# Mutating a nanobody against a Streptomyces YceI family protein

A glutamate on one of the target's β-strands offered the starting nanobody two kinds of hydrogen bond partner: its backbone and its acidic side chain. The target was a YceI family protein from Streptomyces, possibly just one domain of it. Plausible as they may seem, all the structures and binding effects here were computed, not measured.

Target sequence: MSGLYTIDRTRSTVGFSVHHAMASHAQGEFTEFEGLIKIGGNRSRSEAYLSVQTYSAETGSPSLNAQVSGAEFLDATTFPLMSFRSNGYLDTRAERLRLSGFFRIKDIELPVPVDLAFVEASHDKRGQERVNFEGTVDLLSSDWGLDWATSPLSYKMRLRLGISAVRLDPARAA

Starting nanobody: EVQLVESGGGVVQPGGSLRLSCVASRIAKSYQTMAWYRQTPGNQRDWLATILYSDHPAYADSVKGRFTVSRDNAKNTVYLQMNSLRPEDTALYYCRDVSLGYWGQGTLVTVSS

A model of the two together, with the target as the first chain:
Amino acid sequence: MSGLYTIDRTRSTVGFSVHHAMASHAQGEFTEFEGLIKIGGNRSRSEAYLSVQTYSAETGSPSLNAQVSGAEFLDATTFPLMSFRSNGYLDTRAERLRLSGFFRIKDIELPVPVDLAFVEASHDKRGQERVNFEGTVDLLSSDWGLDWATSPLSYKMRLRLGISAVRLDPARAA
Amino acid sequence: EVQLVESGGGVVQPGGSLRLSCVASRIAKSYQTMAWYRQTPGNQRDWLATILYSDHPAYADSVKGRFTVSRDNAKNTVYLQMNSLRPEDTALYYCRDVSLGYWGQGTLVTVSS
Repeated sequence: MSGLYTIDRTRSTVGFSVHHAMASHAQGEFTEFEGLIKIGGNRSRSEAYLSVQTYSAETGSPSLNAQVSGAEFLDATTFPLMSFRSNGYLDTRAERLRLSGFFRIKDIELPVPVDLAFVEASHDKRGQERVNFEGTVDLLSSDWGLDWATSPLSYKMRLRLGISAVRLDPARAA
Repeated sequence: EVQLVESGGGVVQPGGSLRLSCVASRIAKSYQTMAWYRQTPGNQRDWLATILYSDHPAYADSVKGRFTVSRDNAKNTVYLQMNSLRPEDTALYYCRDVSLGYWGQGTLVTVSS
């Protein structure tokens, strides 16, 4: 299973919700994203990168889409991408890929751990190896200046990741 | 329907450099992942480098530090800068649109004195 994988956008999801306390203010998914996952034979050498087009927020409501991508929140015109890049590995357990890294949203980049559960490995119709992960990431929106109003309350943004990735390098027998 | 055309291959001495280009025949979707592979006779194609639309690259260990992948999305072109070339780098080099599964026809690189 060690190797380099590219995220298959057609089989993956990057869901999001923006909420305060128990109330949801926006829910949807980002439909345009890409990424790479390196699974090291030494798990401490595992790496991940995710890039998301901020214009691609889809909530089912055009007005809410515009609010999420607009200047008061993600400001997609000025900041077309948000991204995660790993810089380390936090846990060596076999069923988890727990990475330290940085989320960049707008012009702010902050450390955030990402914890992905391994779901399965398989082969696609072309015989290429595929791996599936899932996980959630919680972000405090005010840390990236993502407050919509003069309210003193901070919103939480949860990302729900369902990642399917296809192997780029050939599997090597020892 | 996308056609990929590699160019820039040729004969070079050990230690030399070459830059390969891969031009797509039409504008691809803005999130296309592109990659470079190489092949010697009788062997499968080996992955060398990948570049995301956002310019984020990844490299095989065998070429890391010597090869650099880049792209110019305005020109629908991906490049492979190959430095410190060795005789074992002699191969047919292919670009690939990983998202769509298309391959170019390849460009030959020969490293010999």

Numbering runs sequentially along each chain, without an antibody scheme. The nanobody's CDR2 loop lay against that glutamate, Glu34, and the target's nearby Gly35, Leu36 and Tyr49, while framework residues Tyr37 and Trp47 met the target around Leu168. A script chose the mutations, applying them to the best design so far, called the parent sequence. Mutated positions always belong to the nanobody.

## p.Tyr53Gly

Tyr53, in CDR2, made a backbone hydrogen bond to the target's Glu34. With glycine in its place, the modelled interaction got weaker, and no reliable binding pose emerged. Glycine can form the same bond, but its flexibility may have loosened the loop that presented it.

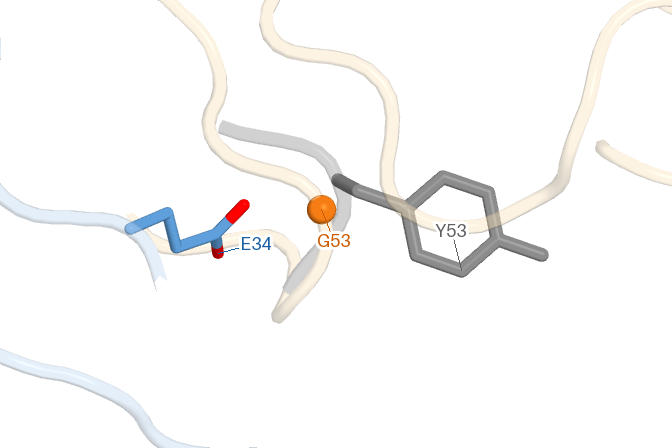
The site of p.Tyr53Gly beside target Glu34, with the old side chain gray, the new one orange and target residues blue, as in all the close-ups. Only one of the repeated predictions is pictured each time, with dashes for its possible hydrogen bonds; some don't hold up in repeat predictions, and the text doesn't count them.

## p.Leu100Lys and p.Gly101Lys

Neither Leu100 nor Gly101, both in CDR3, had a lasting contact with the target. The double lysine design underperformed badly in silico and could not be placed with confidence. Added positive charge near the target's Arg126 may have been repulsive, though neither lysine was tested alone.

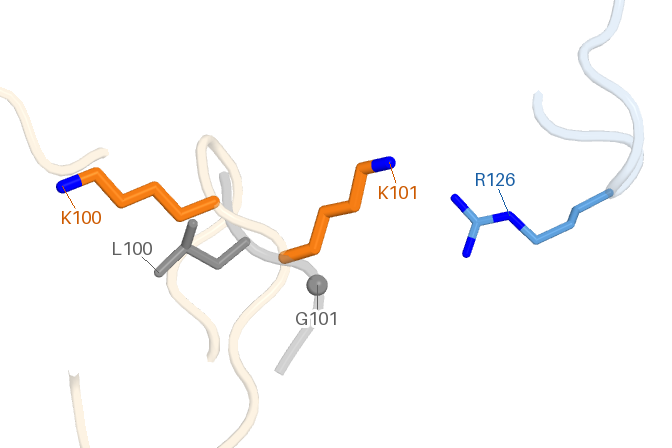
p.Leu100Lys and p.Gly101Lys, shown with target Arg126.

## p.Tyr31Lys

In CDR1, Tyr31 rested against the target's Arg9. Lysine here made the modelled interaction much weaker, leaving the pose uncertain. An aromatic ring can lie comfortably along an arginine, whereas lysine probably offered less surface and an unwelcome like charge.

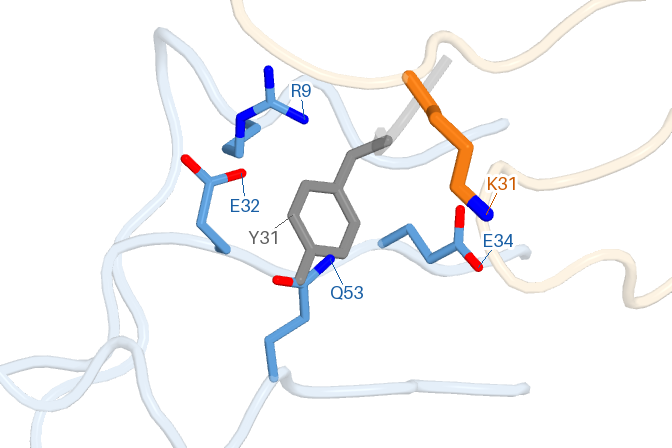
p.Tyr31Lys, with target Arg9, Glu32, Glu34 and Gln53.

## p.Ala58Ser and p.Arg96Asp

Ala58 in CDR2 touched the target's Leu4, and Arg96 in CDR3 only grazed its Gln128. Together, the mutations fell far short of the parent sequence in silico, with no dependable pose. Either a hydroxyl beside a leucine or the charge reversal at the base of CDR3 could have been responsible.

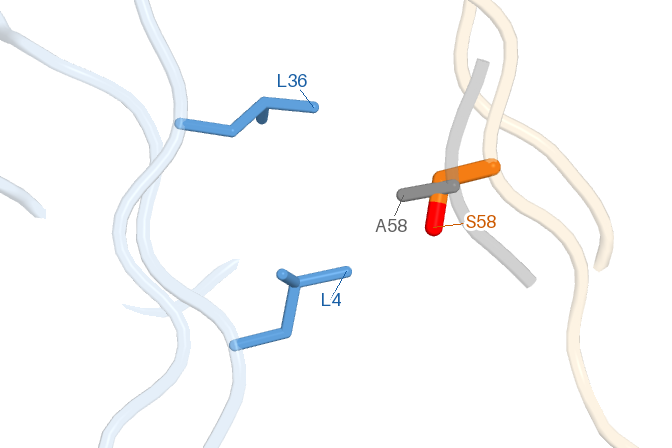
p.Ala58Ser, with target Leu4 and Leu36.

## p.His56Tyr and p.Leu100Asn

His56 in CDR2 leaned on the target's Tyr49, while Leu100 had no regular partner. This design outperformed the parent sequence in silico, and both mutations were carried forward.

Tyr56 kept the Tyr49 contact and also reached the target's Leu36 and Arg85, while Asn100 stayed unengaged. A larger aromatic ring plausibly suited this patch, since it can cover both hydrocarbon and the flat face of an arginine. The pairing prevented giving it sole credit.

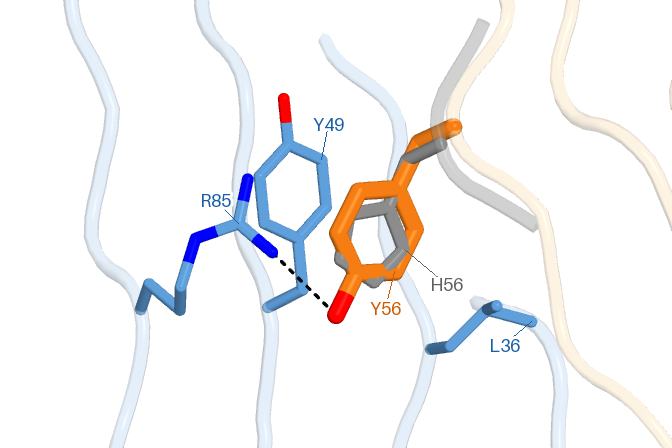
p.His56Tyr, with target Leu36, Tyr49 and Arg85.

## p.Tyr53Val

Tyr53 still bonded to the target's Glu34 through its backbone. Substituting valine weakened the modelled interaction.

The backbone bond survived, and CDR3 even gained contacts with the target's Arg126, Val166 and Arg167, but the nanobody's Tyr31 came away from target Glu32. These shifts did not clearly explain the loss. Perhaps the ring at position 53 helped to hold the neighbouring loops in shape.

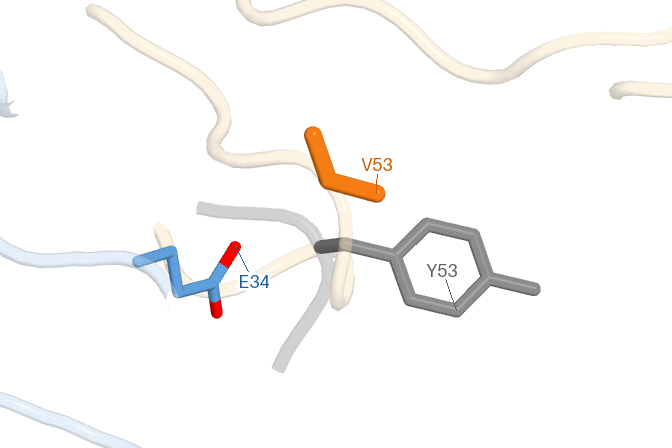
p.Tyr53Val, with target Glu34.

## p.Tyr31His and p.Tyr53His

In this parent sequence, Tyr31 lay against the target's Glu32 and Gln53 and hydrogen-bonded to its Tyr55, while Tyr53 held the backbone bond to Glu34. Two histidines left the modelled interaction far weaker and the pose unresolved. Smaller, more polar rings apparently could not stand in for the tyrosines, although the cost could not be divided between them.

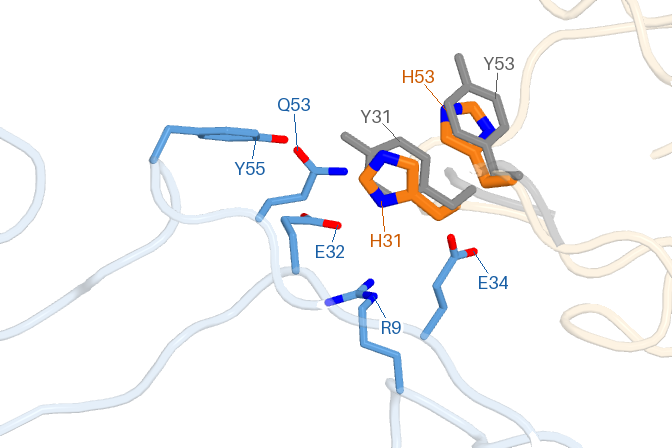
p.Tyr31His and p.Tyr53His, with target Arg9, Glu32, Glu34, Gln53 and Tyr55.

## p.Tyr53Val and p.Ser54Val

Both CDR2 residues made backbone hydrogen bonds to the target's Glu34, and Ser54 added one through its hydroxyl. The two-valine design underperformed in silico.

Both valines kept the backbone bonds and nestled against Glu34, with Val54 also reaching target Leu81. However, the hydroxyl's bond was gone, and the nanobody's Tyr31 again lost target Glu32. Since Val53 had been unfavourable alone, Val54's own effect remained unclear.

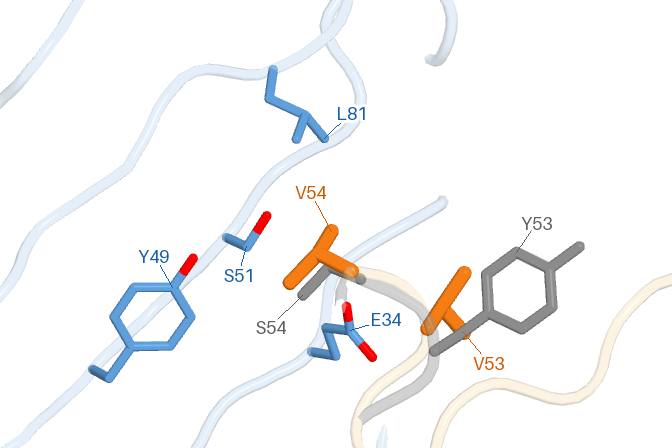
p.Tyr53Val and p.Ser54Val, with target Glu34, Tyr49, Ser51 and Leu81.

## p.Pro57Ala and p.Gly101Asp

Pro57 in CDR2 and Gly101 in CDR3 both lacked steady contact with the target. The modelled interaction got stronger with this pair, which joined the parent sequence.

Asp101 formed a salt bridge with the target's Arg126. Ala57 found no partner, but the nanobody's Ser54 gained a hydrogen bond to target Tyr49. Complementary charge was an appealing explanation, given the earlier lysines, yet removing the proline may also have let CDR2 settle.

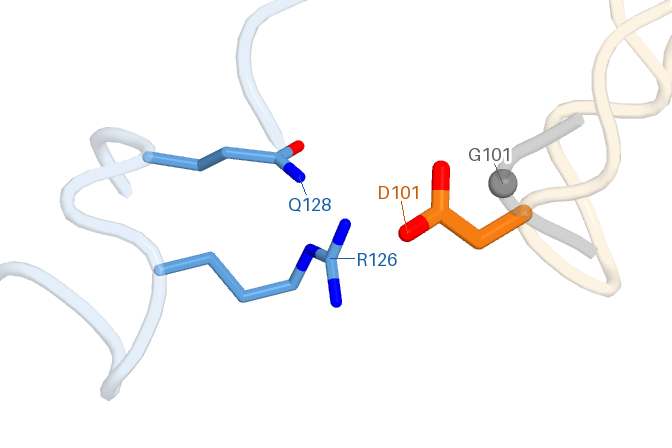
p.Gly101Asp, with target Arg126 and Gln128.

## p.Ser54Asn

Besides its backbone bond to the target's Glu34, Ser54 now had side-chain bonds to Glu34 and Tyr49. Asparagine outperformed it in silico and was retained.

Asn54 preserved the backbone bond and the Tyr49 bond, and exchanged the other for one to target Ser51. The nanobody's Thr33 and Val98 also settled against target Thr6. An amide reaches farther than a serine hydroxyl and carries separate donor and acceptor groups, which probably helped it span the tyrosine and serine.

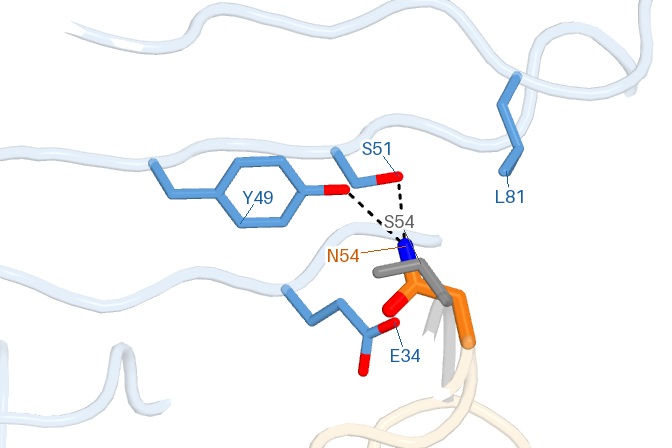
p.Ser54Asn, with target Glu34, Tyr49, Ser51 and Leu81.

## p.Leu52Ile

Leu52 in CDR2 sat among the target's Glu34, Gly35, Leu36 and Tyr49. Its isomer, isoleucine, made the modelled interaction much weaker.

Ile52 kept the other partners but lost Gly35. A glycine leaves a hollow on a strand's surface, and leucine, which branches farther from the backbone, likely filled it better. Shape seemed to matter more than hydrophobicity alone.

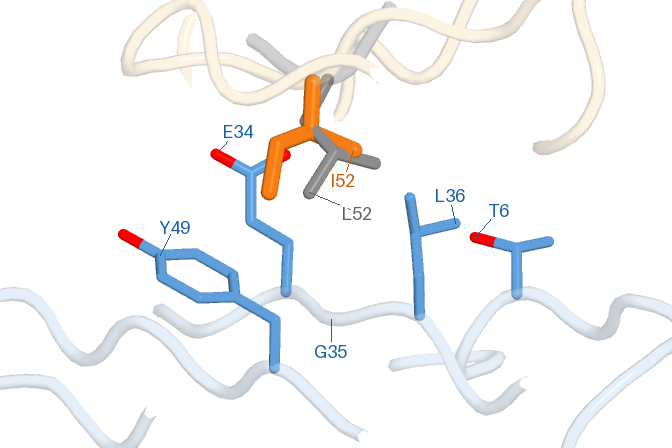
p.Leu52Ile, with target Thr6, Glu34, Gly35, Leu36 and Tyr49.

## p.Thr50Trp and p.Leu52Pro

Thr50 in CDR2 touched the target's Leu168, and Leu52 covered the patch around its Gly35. In silico, the combination underperformed by a wide margin.

Trp50 spread over the target's Thr6, Gly35, Leu36 and Leu168 and hydrogen-bonded to Thr6, while Pro52 retained only Glu34. The nanobody's Asn54 shifted from Tyr49 toward Glu34, its Tyr56 lost Leu36, and its Val98 lost Thr6. The bulky ring may have crowded its neighbours, or proline may have distorted the loop.

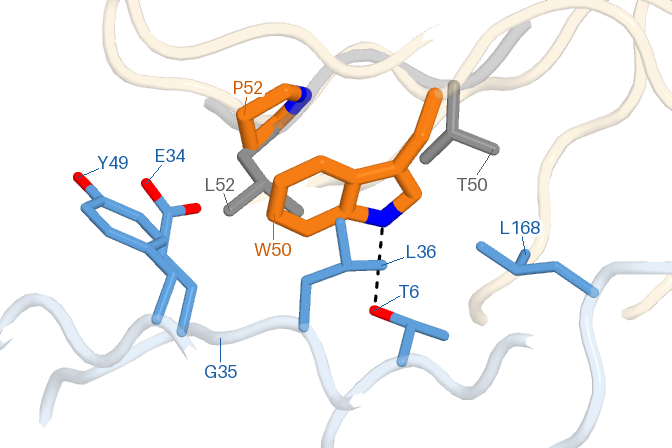
p.Thr50Trp and p.Leu52Pro, with target Thr6, Glu34, Gly35, Leu36, Tyr49 and Leu168.

## p.Tyr53Asp

Tyr53's only steady contact remained the backbone bond to the target's Glu34. A weaker modelled interaction followed the change to aspartate.

That bond persisted and the nanobody's Asn54 gained contact with Glu34, but its Val98 left target Thr6 and its Asp101 lost the salt bridge. An acid near a glutamate may have been unfavourable. However, neutral replacements had also done poorly, suggesting that the missing ring was the shared problem.

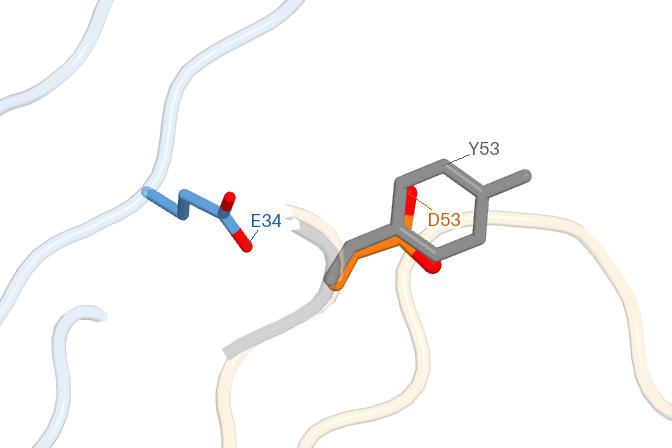
p.Tyr53Asp, with target Glu34.

## p.Ser99Ile

Ser99 in CDR3 made no consistent contact with the target. Isoleucine strengthened the modelled interaction and became part of the parent sequence.

Ile99 lay against the target's Asp8, presumably adding close-fitting surface where serine had been too short. The salt bridge from Asp101 to target Arg126 disappeared, so a design could evidently improve without it.

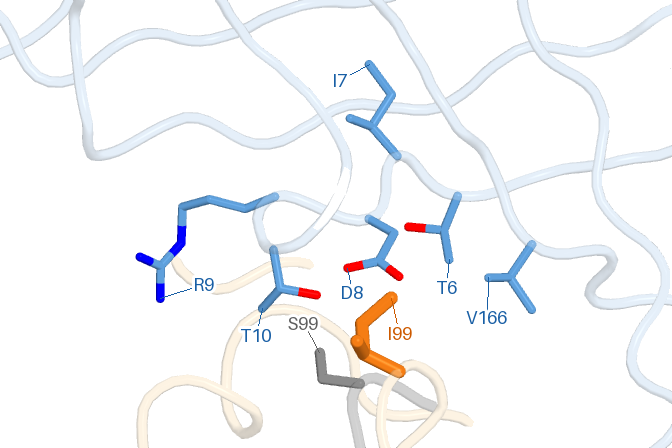
p.Ser99Ile, with target Thr6, Ile7, Asp8, Arg9, Thr10 and Val166.

## p.Tyr53Val in the Ile99 background

Tyr53 continued to meet the target's Glu34 through its backbone. Valine underperformed in silico here too.

The backbone bond held. The nanobody's Tyr37 gained packing on target Leu168 and its Arg96 bonded to the backbone of target Arg167, but its Thr33 lost a hydrogen bond to target Thr6. These distant changes again hinted at an indirect role for the tyrosine.

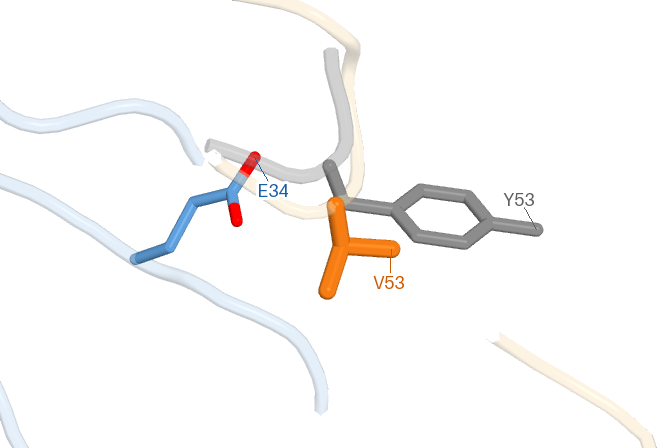
p.Tyr53Val in the Ile99 background, with target Glu34.

## What the target wanted

The best design carried p.Ser54Asn, p.His56Tyr, p.Pro57Ala, p.Ser99Ile, p.Leu100Asn and p.Gly101Asp. It far outperformed the starting nanobody in silico, with a confidently predicted interface.

Final nanobody: EVQLVESGGGVVQPGGSLRLSCVASRIAKSYQTMAWYRQTPGNQRDWLATILYNDYAAYADSVKGRFTVSRDNAKNTVYLQMNSLRPEDTALYYCRDVINDYWGQGTLVTVSS

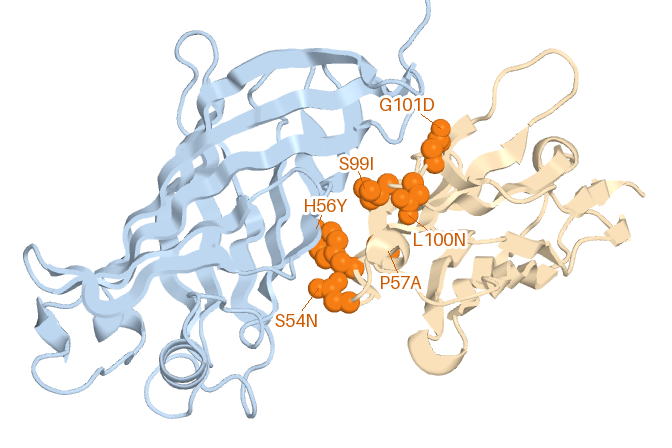
The whole final complex, with the target pale blue, the nanobody pale orange and side chains that differ from the start as orange spheres.

The predictions favoured a CDR2 bonded to the target's Glu34 through the backbone at positions 53 and 54. They preferred leucine at 52 over target Gly35, tyrosine at 53, and asparagine at 54 to reach target Tyr49 and Ser51. Tyrosine at 56, tested only in a pair, covered target Leu36, Tyr49 and Arg85.

Around the target's Leu168, the nanobody's Tyr37, Trp47, Thr50 and Val98 supplied a further footing, and its Thr33 held target Thr6. In CDR3, the predictions favoured isoleucine at 99 against target Asp8 and, less certainly, aspartate at 101 beside target Arg126 and Gln128.

They argued against replacing Tyr31, Leu52 or Tyr53, even with similar side chains. Lysines at 100 and 101, Ser58 with Asp96, and Trp50 with Pro52 were also combinations to avoid.